User: The target is a cysteine-rich CPCC domain-containing protein from Methylobacterium.

Target sequence: MGQNRTSTEGASRKVTFLGRGLGLRSPTKLTLLVCPLCSQRNGDRMAEKGVCEWCAYEPAERDEEPFGTER

Starting antibody Fv, with heavy (HC) and light (LC) chains each numbered sequentially: VH: QVQLVQSGAEVKKPGASVKVSCKGSGYTFTRQFMHWVRQAPGQRLEWIGQILPKSGKPYYNQKFKGRVTLTVDISASTAYMELSSLRSEDTAVYYCARYSSGGGDYIGLDVWGQGTLVTVSS VL: DVVMTQSPLSLPVTPGEPASISCRSSQSLVDDNSSYYFNWYLQKPGQSPQLLIYGVSNRFSGVPDRFSGSGSGTDFTLKISRVEAEDVGVYYCMQGLKDPDTFGQGTKVEIK

The predicted pose of the binder on its target:
């Protein structure tokens, strides 16, 4: 049996943007999985850049909230 | 129609800088990445980087990081690529190209500028 | 970097005959959403590249139906069912899944 020391510490936490979309937040970047503006799923490359490839929306940091935040 | 029109050919000495412009028309300039690609004589196409005009955030091929600067002037619908510390191996045709995606599909570099020849010679 | 390897690099053809170009990538080109980031571009003599096929098999607007793309994983093929004189030029495969974008070496198609 082994410990997976890298998966949990390197994993991003889920976030939403004013109750919409879906992102993974790490200390250094946002991975934008679902655009909060157009609701489209983002491709991996643009997701890693934190921008929607469909409508070019870039979520504001002030709108970012932990996944499951009540609204 | 959608067009990308680039600035004219340039001749430079080693160590100089060059700044190539790319004016977009016929589409919403701020909503699509602009890419830069070069082609040295007889060589394959080589990606330089991309920029989203709305935010001005550039992303570079690591090969060129430190020598290339991508910028935009939104009011002029114009993207710029500046390459510094030029060497003879930087002699190439430099292209701008618009990235397109839509309808839930990845598409790609669907509109290209006419190209700008940059010649670096001593 | 993802390496794109084309074969052949030179392809002399007789008009009216078929042509086939292979491209192999060093990594799979599908993302978590099952989308392929693989394109074919054509650069006609003296012109800028133009998009021909996107997402492995989708013809871009205005591209004749004699052009078709196929493949999966790491192996991809462009076919021209009947080559015409205006099809001469250099064909490039391209991947857009990983930074940096990378192109194949090019396949020069010319009339013999």
């Amino acid at each position: 049996m082994g410990q997976n020391r890298t998966s949990t510490e390197g994993a991003s936490r889920k976030v939403t943007f004013l109750g919409r979309g879906l992102g993974l937040r790490s200390p250094t970047k946002l991975t934008l999985l679902v655009c909060p503006l157009c609701s489209q799923r983002n491709g991996d490359r643009m997701a890693e850049k934190g921008v929607c490839e469909w409508c070019a929306y870039e979520p504001a940091e002030r709108d970012e909230e932990p996944f499951g935040t009540e609204r | 129609q959608v067009q990308l029109v680039q600035s004219g050919a340039e001749v430079k000495k080693p160590g100089a800088s060059v700044k190539v412009s790319c004016k977009g028309s016929g589409y919403t300039f701020t909503r699509q990445f602009m890419h830069w690609v070069r082609q040295a004589p007889g060589q394959r196409l080589e990606w330089i980087g991309q920029i989203l005009p709305k935010s001005g955030k550039p992303y570079y091929n690591q090969k060129f990081k430190g020598r290339v600067t991508l910028t935009v002037d939104i009011s002029a619908s114009t993207a710029y690529m500046e390459l510094s510390s030029l060497r003879s191996e930087d002699t190439a045709v430099y292209y701008c190209a618009r990235y397109s995606s839509g309808g839930g599909d990845y598409i790609g570099l669907d509109v290209w500028g006419q190209g700008t020849l940059v010649t670096v010679s001593s | 970097d993802v390496v794109m390897t084309q074969s052949p690099l030179s392809l002399p053809v007789t008009p009216g005959e078929p042509a086939s170009i292979s491209c192999r990538s060093s990594q799979s080109l599908v993302d978590d959403n099952s989308s392929y980031y693989f394109n074919w571009y054509l650069q006609k003599p003296g012109q800028s590249p133009q998009l021909l096929i996107y997402g492995v098999s989708n013809r871009f607007s205005g591209v004749p139906d004699r052009f078709s793309g196929s493949g999966s994983g790491t192996d991809f093929t462009l076919k021209i069912s009947r080559v015409e004189a205006e099809d001469v030029g250099v064909y490039y495969c391209m991947q857009g899944l990983k930074d940096p974008d990378t192109f194949g070496q090019g396949t020069k198609v010319e009339i013999k």

Model: All structures and binding outcomes here are predictions, with no affinity measurements behind them.

User: The first trial is LC D99R. In CDR-L3, Asp99 rests against target Arg45 and forms salt bridges with it and Lys49. What happens?

Model: This mutation is expected to reduce affinity sharply against the start, which remains the reference, meaning the best design so far. The variant cannot be placed reliably on the target. Arginine probably replaces attraction to those basic side chains with repulsion.

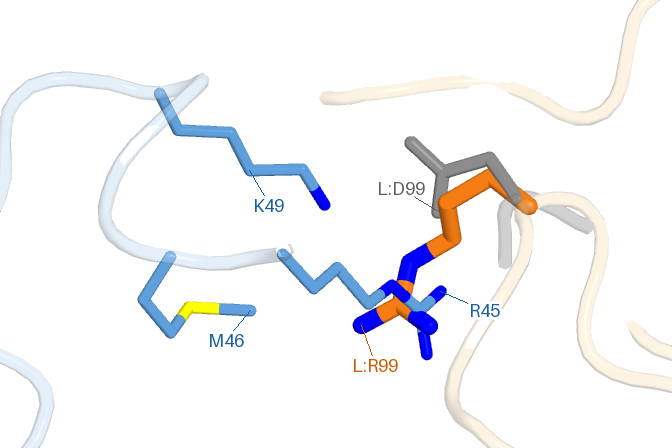
LC D99R is overlaid on the reference pose, with the old side chain gray, the new one orange, and target Arg45, Met46 and Lys49 blue. Each close-up shows one of several predicted models, with close polar atoms joined by dashes; the description keeps to bonds found in a majority of the models.

User: What about HC Q50W, HC G104W and LC D99Q together? HC Gln50 hydrogen-bonds to target Lys49, HC Gly104 grazes target Trp54, and LC Asp99 makes those salt bridges.

Model: The combination is predicted to be very harmful. No dependable binding pose emerges. Neutral glutamine cannot keep the salt bridges and the tryptophans may crowd the interface, but their separate effects are unknown.

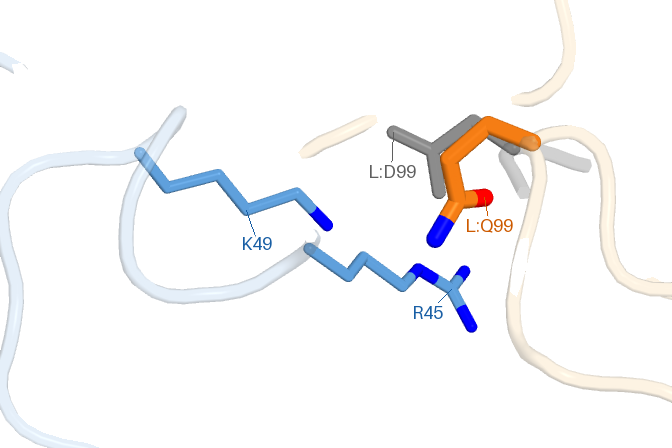
LC D99Q is overlaid on the reference pose beside target Arg45 and Lys49.

User: LC Asp31, in CDR-L1, lightly touches target Gly43 and Asp44. How does LC D31Y fare?

Model: It is expected to hurt. The tyrosine's contacts are uncertain, though a bulky ring may fit poorly so near the target's backbone.

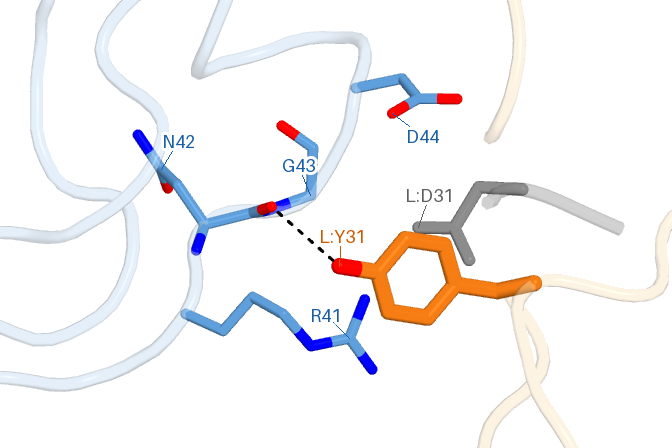
LC D31Y is shown with target Arg41, Asn42, Gly43 and Asp44.

User: And HC F33D with LC D31E and LC L97N? HC Phe33, in CDR-H1, lies against target Met46 and Val51. LC Asp31 skims target Gly43 and Asp44, and LC Leu97 just reaches target Arg45.

Model: Together they are expected to reduce affinity greatly. The modelled complex is too uncertain to read. Putting a charge where a ring covered hydrophobic side chains is a plausible cause, although this trial does not isolate it.

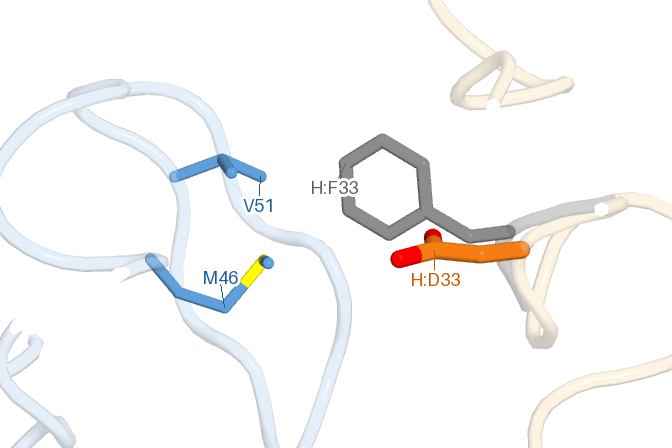
HC F33D is superimposed on the reference pose near target Met46 and Val51.

User: Next come HC Q50E, S101H and G104Y. Gln50 bonds to target Lys49, while in CDR-H3 Ser101 sits against target Trp54 and Gly104 brushes it. What is the prediction?

Model: This set is predicted to be harmful. Its binding geometry is unresolved. Larger side chains might crowd target Trp54, but any of the mutations could contribute.

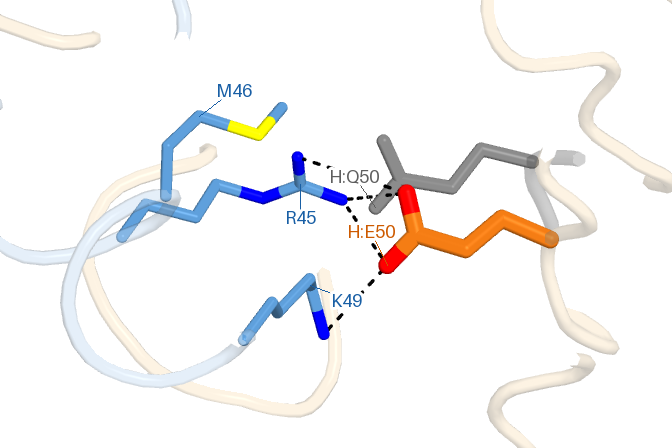
HC Q50E appears with target Arg45, Met46 and Lys49.

User: What does LC D99F do to the site where aspartate pairs with target Arg45 and Lys49?

Model: It is expected to hurt badly, and the ring has no trustworthy placement. Since both a positive and a neutral replacement fare poorly on their own, the negative charge is probably what matters here.

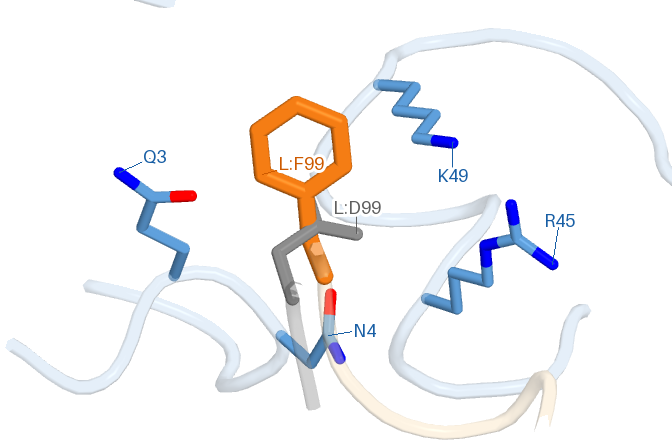
LC D99F is drawn with target Gln3, Asn4, Arg45 and Lys49.

User: Nearby LC Asp101 also forms a salt bridge with target Arg45. What about LC D101T?

Model: Threonine is expected to reduce affinity. Its contacts cannot be assigned, but it has no charge to offer, which suggests that target Arg45 benefits from this acidic partner too.

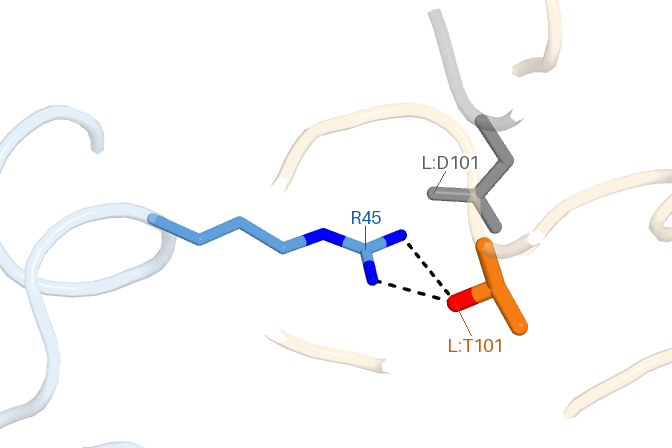
LC D101T is shown beside target Arg45.

User: LC Tyr37, in CDR-L1, makes glancing contact with target Gly43 and Glu53. How does LC Y37S compare?

Model: The mutation is predicted to be very harmful, and it yields no reliable pose. Such light contacts do not explain so large a loss. Serine may be too short to reach the target or support the neighboring loops.

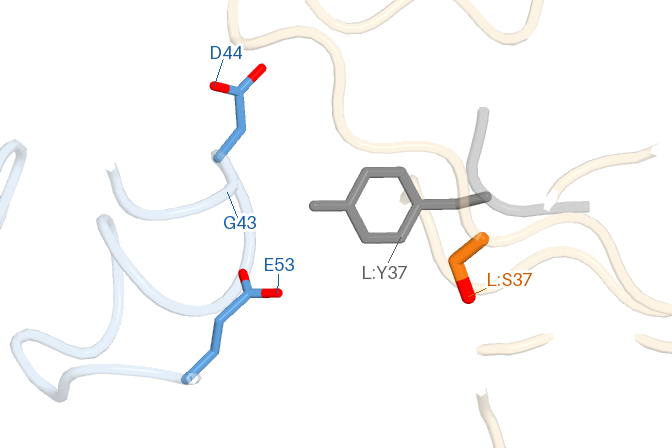
LC Y37S is overlaid on the reference pose with target Gly43, Asp44 and Glu53.

User: In CDR-H2, HC Leu52 nestles against target Val51, Ala56 and Glu58. What follows from HC L52K?

Model: It is expected to reduce affinity substantially. Where the lysine would settle is unclear. Although target Glu58 offers an opposite charge, bringing a charged group against Val51 and Ala56 may cost more than that pairing returns.

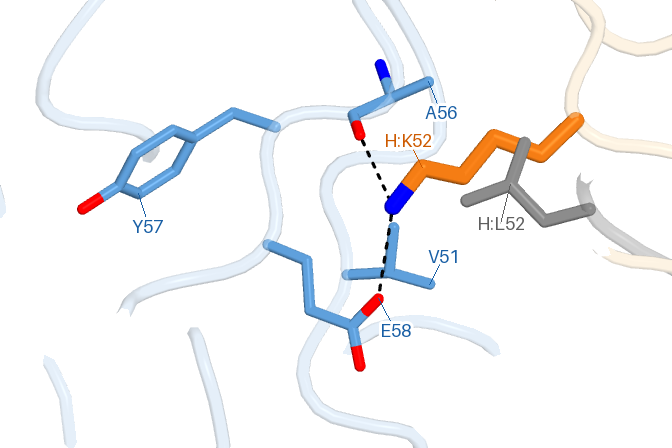
HC L52K appears with target Val51, Ala56, Tyr57 and Glu58.

User: LC Lys98, in CDR-L3, only grazes target Arg45. What about LC K98Q?

Model: This is expected to enhance affinity, and the variant becomes the reference. Glutamine makes the same faint contact, so no new bond explains the gain. Removing a positive charge near target Arg45 may ease repulsion.

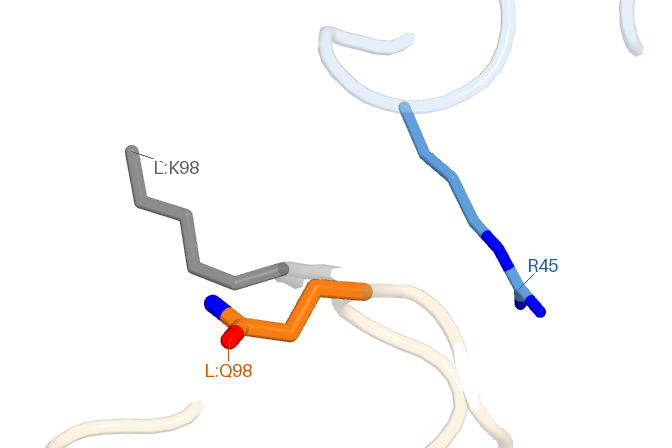
LC K98Q is shown next to target Arg45.

User: HC Asp105, in CDR-H3, lightly touches target Trp54. What does HC D105T do?

Model: It is predicted to be helpful and joins LC K98Q in the reference. Threonine still only brushes Trp54, but contacts shift elsewhere. HC Tyr106 now leans on target Trp54, and LC Asp31 meets target Gly43 and hydrogen-bonds to the Asp44 backbone. LC Asn33 loses hydrogen bonds to target Arg41 and the Asn42 backbone. The benefit may therefore be indirect, coming from how the loops settle.

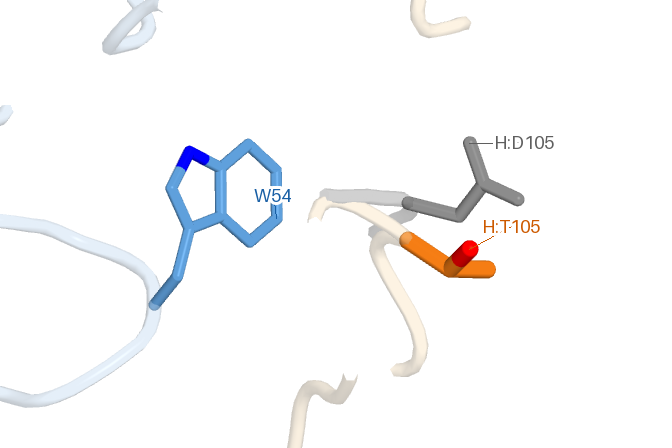
HC D105T is drawn with target Trp54.

User: HC Ser101 now lies against target Trp54 and hydrogen-bonds to the backbone of Glu53 and Trp54. How about HC S101K?

Model: Lysine here is expected to hurt considerably. It touches target Glu53 and Trp54 but lacks the backbone bonds. The contacts just gained by HC Tyr106 and LC Asp31 also disappear, although LC Asn33 regains its bond to target Arg41. A small hydroxyl probably allows a close approach that a long side chain prevents.

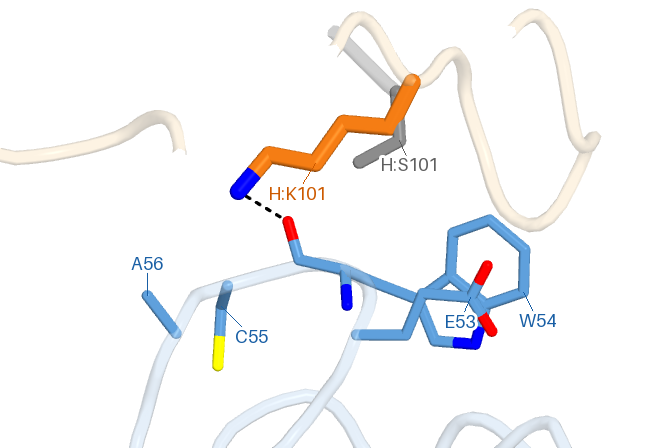
HC S101K appears with target Glu53, Trp54, Cys55 and Ala56.

User: What about HC Q50E alone, replacing the glutamine that hydrogen-bonds to target Lys49?

Model: It is expected to reduce affinity. Glutamate does form salt bridges with target Arg45 and Lys49. However, target Trp54 loses its backbone bond to HC Ser101 and its packing with HC Tyr106, and LC Asn33 no longer rests on target Asn42. Those losses, perhaps with the cost of stripping water from a carboxylate, may outweigh the new charge pairs.

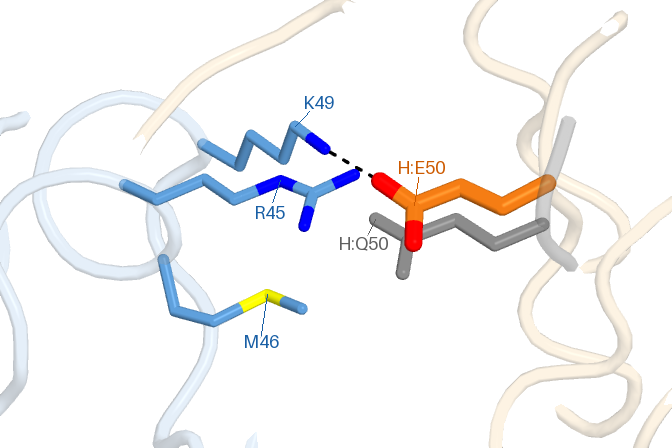
HC Q50E is shown among target Arg45, Met46 and Lys49.

User: LC Asp31 now sits against target Gly43 and Asp44, bonding to the latter's backbone while close to its negative charge. What happens with LC D31E alone?

Model: It is predicted to be harmless, with no clear gain, so the reference keeps aspartate. Glutamate makes the same contacts. Elsewhere, LC Asp32 is no longer near the charge of target Asp44, and LC Asn33 loses its packing on target Asn42. Either acid seems to suit this spot better than tyrosine.

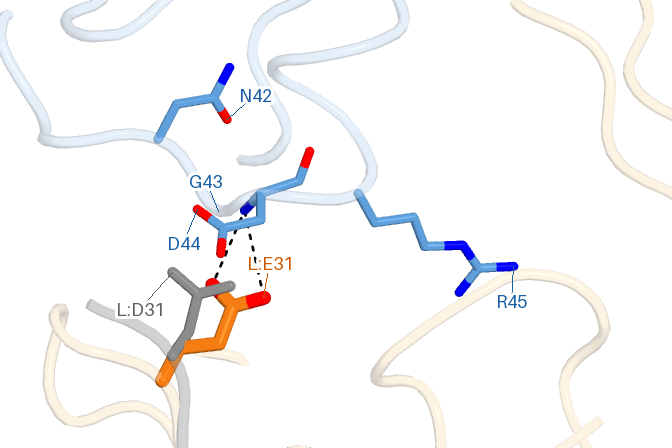
LC D31E is drawn with target Asn42, Gly43, Asp44 and Arg45.

User: Consider HC R31K, LC D32S and LC Y37K together. HC Arg31 skims target Cys55 and Ala56, and LC Asp32 lies near the like charge of target Asp44. LC Tyr37 now touches and hydrogen-bonds to target Glu53. How do they fare?

Model: The combination is expected to help, and all three enter the reference. HC Lys31 keeps the same light contacts. LC Ser32 hydrogen-bonds to target Asp44 and, through its own backbone, to Arg41, while LC Lys37 forms a salt bridge with target Glu53. LC Asn33 gains bonds to target Glu53 and the Arg41 backbone.

In exchange, HC Tyr99 stops packing against target Glu53, and LC Asp31 loses its packing on target Asp44 and lies near the charge of Glu53. Better matching of the target's acids probably explains the gain, with lysine offering a reach and charge that serine lacks at LC position 37. Still, no single mutation can take the credit.

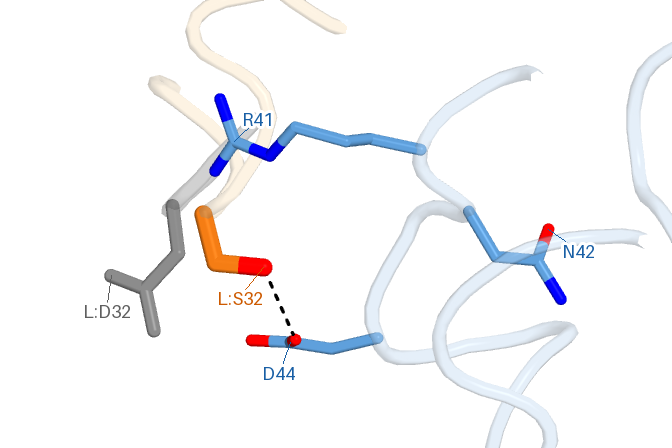
LC D32S is shown with target Arg41, Asn42 and Asp44.

User: HC Leu52 now rests on target Val51 and Glu58. What about HC L52H?

Model: Affinity is expected to stay about the same, so the reference keeps leucine. Histidine retains those contacts, touches target Ala56 and hydrogen-bonds to its backbone, while HC Phe33 loses contact with target Glu53. Unlike lysine, histidine is mostly uncharged, which may be why it is tolerated.

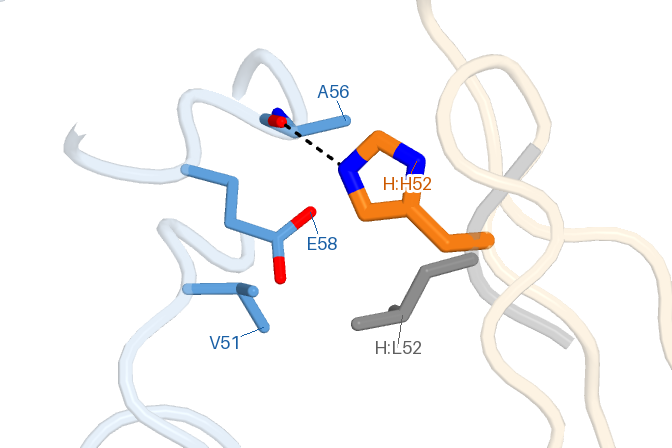
HC L52H appears beside target Val51, Ala56 and Glu58.

User: Which design comes out best overall, and what does this target want from a binder?

Model: The best carries HC R31K and D105T with LC D32S, Y37K and K98Q. Together these are expected to enhance affinity greatly over the start, though confidence in the modelled interface is only moderate.

Its sequence is: VH: QVQLVQSGAEVKKPGASVKVSCKGSGYTFTKQFMHWVRQAPGQRLEWIGQILPKSGKPYYNQKFKGRVTLTVDISASTAYMELSSLRSEDTAVYYCARYSSGGGTYIGLDVWGQGTLVTVSS VL: DVVMTQSPLSLPVTPGEPASISCRSSQSLVDSNSSYKFNWYLQKPGQSPQLLIYGVSNRFSGVPDRFSGSGSGTDFTLKISRVEAEDVGVYYCMQGLQDPDTFGQGTKVEIK

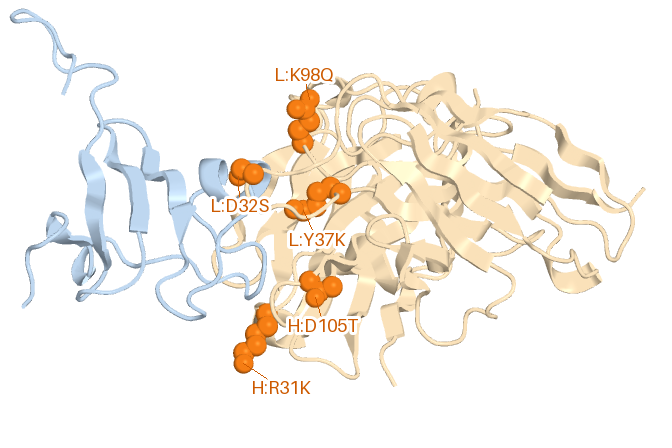
The whole final complex is shown with the target pale blue, the binder pale orange and the side chains that differ from the start as orange spheres.

The predictions favor aspartates at LC 99 and 101, facing the basic patch of target Arg45 and Lys49, with neutral glutamine beside them at LC 98. Toward target Asp44 and Glu53, they favor serine at LC 32 and lysine at LC 37, though these are supported only as part of a combination. Either acid serves at LC 31.

On the heavy chain, they favor leucine or histidine at HC 52 against target Val51, and probably the ring of HC Phe33 over target Met46 and Val51. Around target Trp54, they favor a small hydrogen-bonding serine at HC 101 and threonine over aspartate at HC 105, with HC Tyr106 lying against the tryptophan.

They argue against removing the CDR-L3 acids, placing lysine at HC 52 or 101, putting tyrosine at LC 31, or shrinking LC 37 to serine. They also prefer glutamine to glutamate at HC 50, where added salt bridges come with lost contacts elsewhere.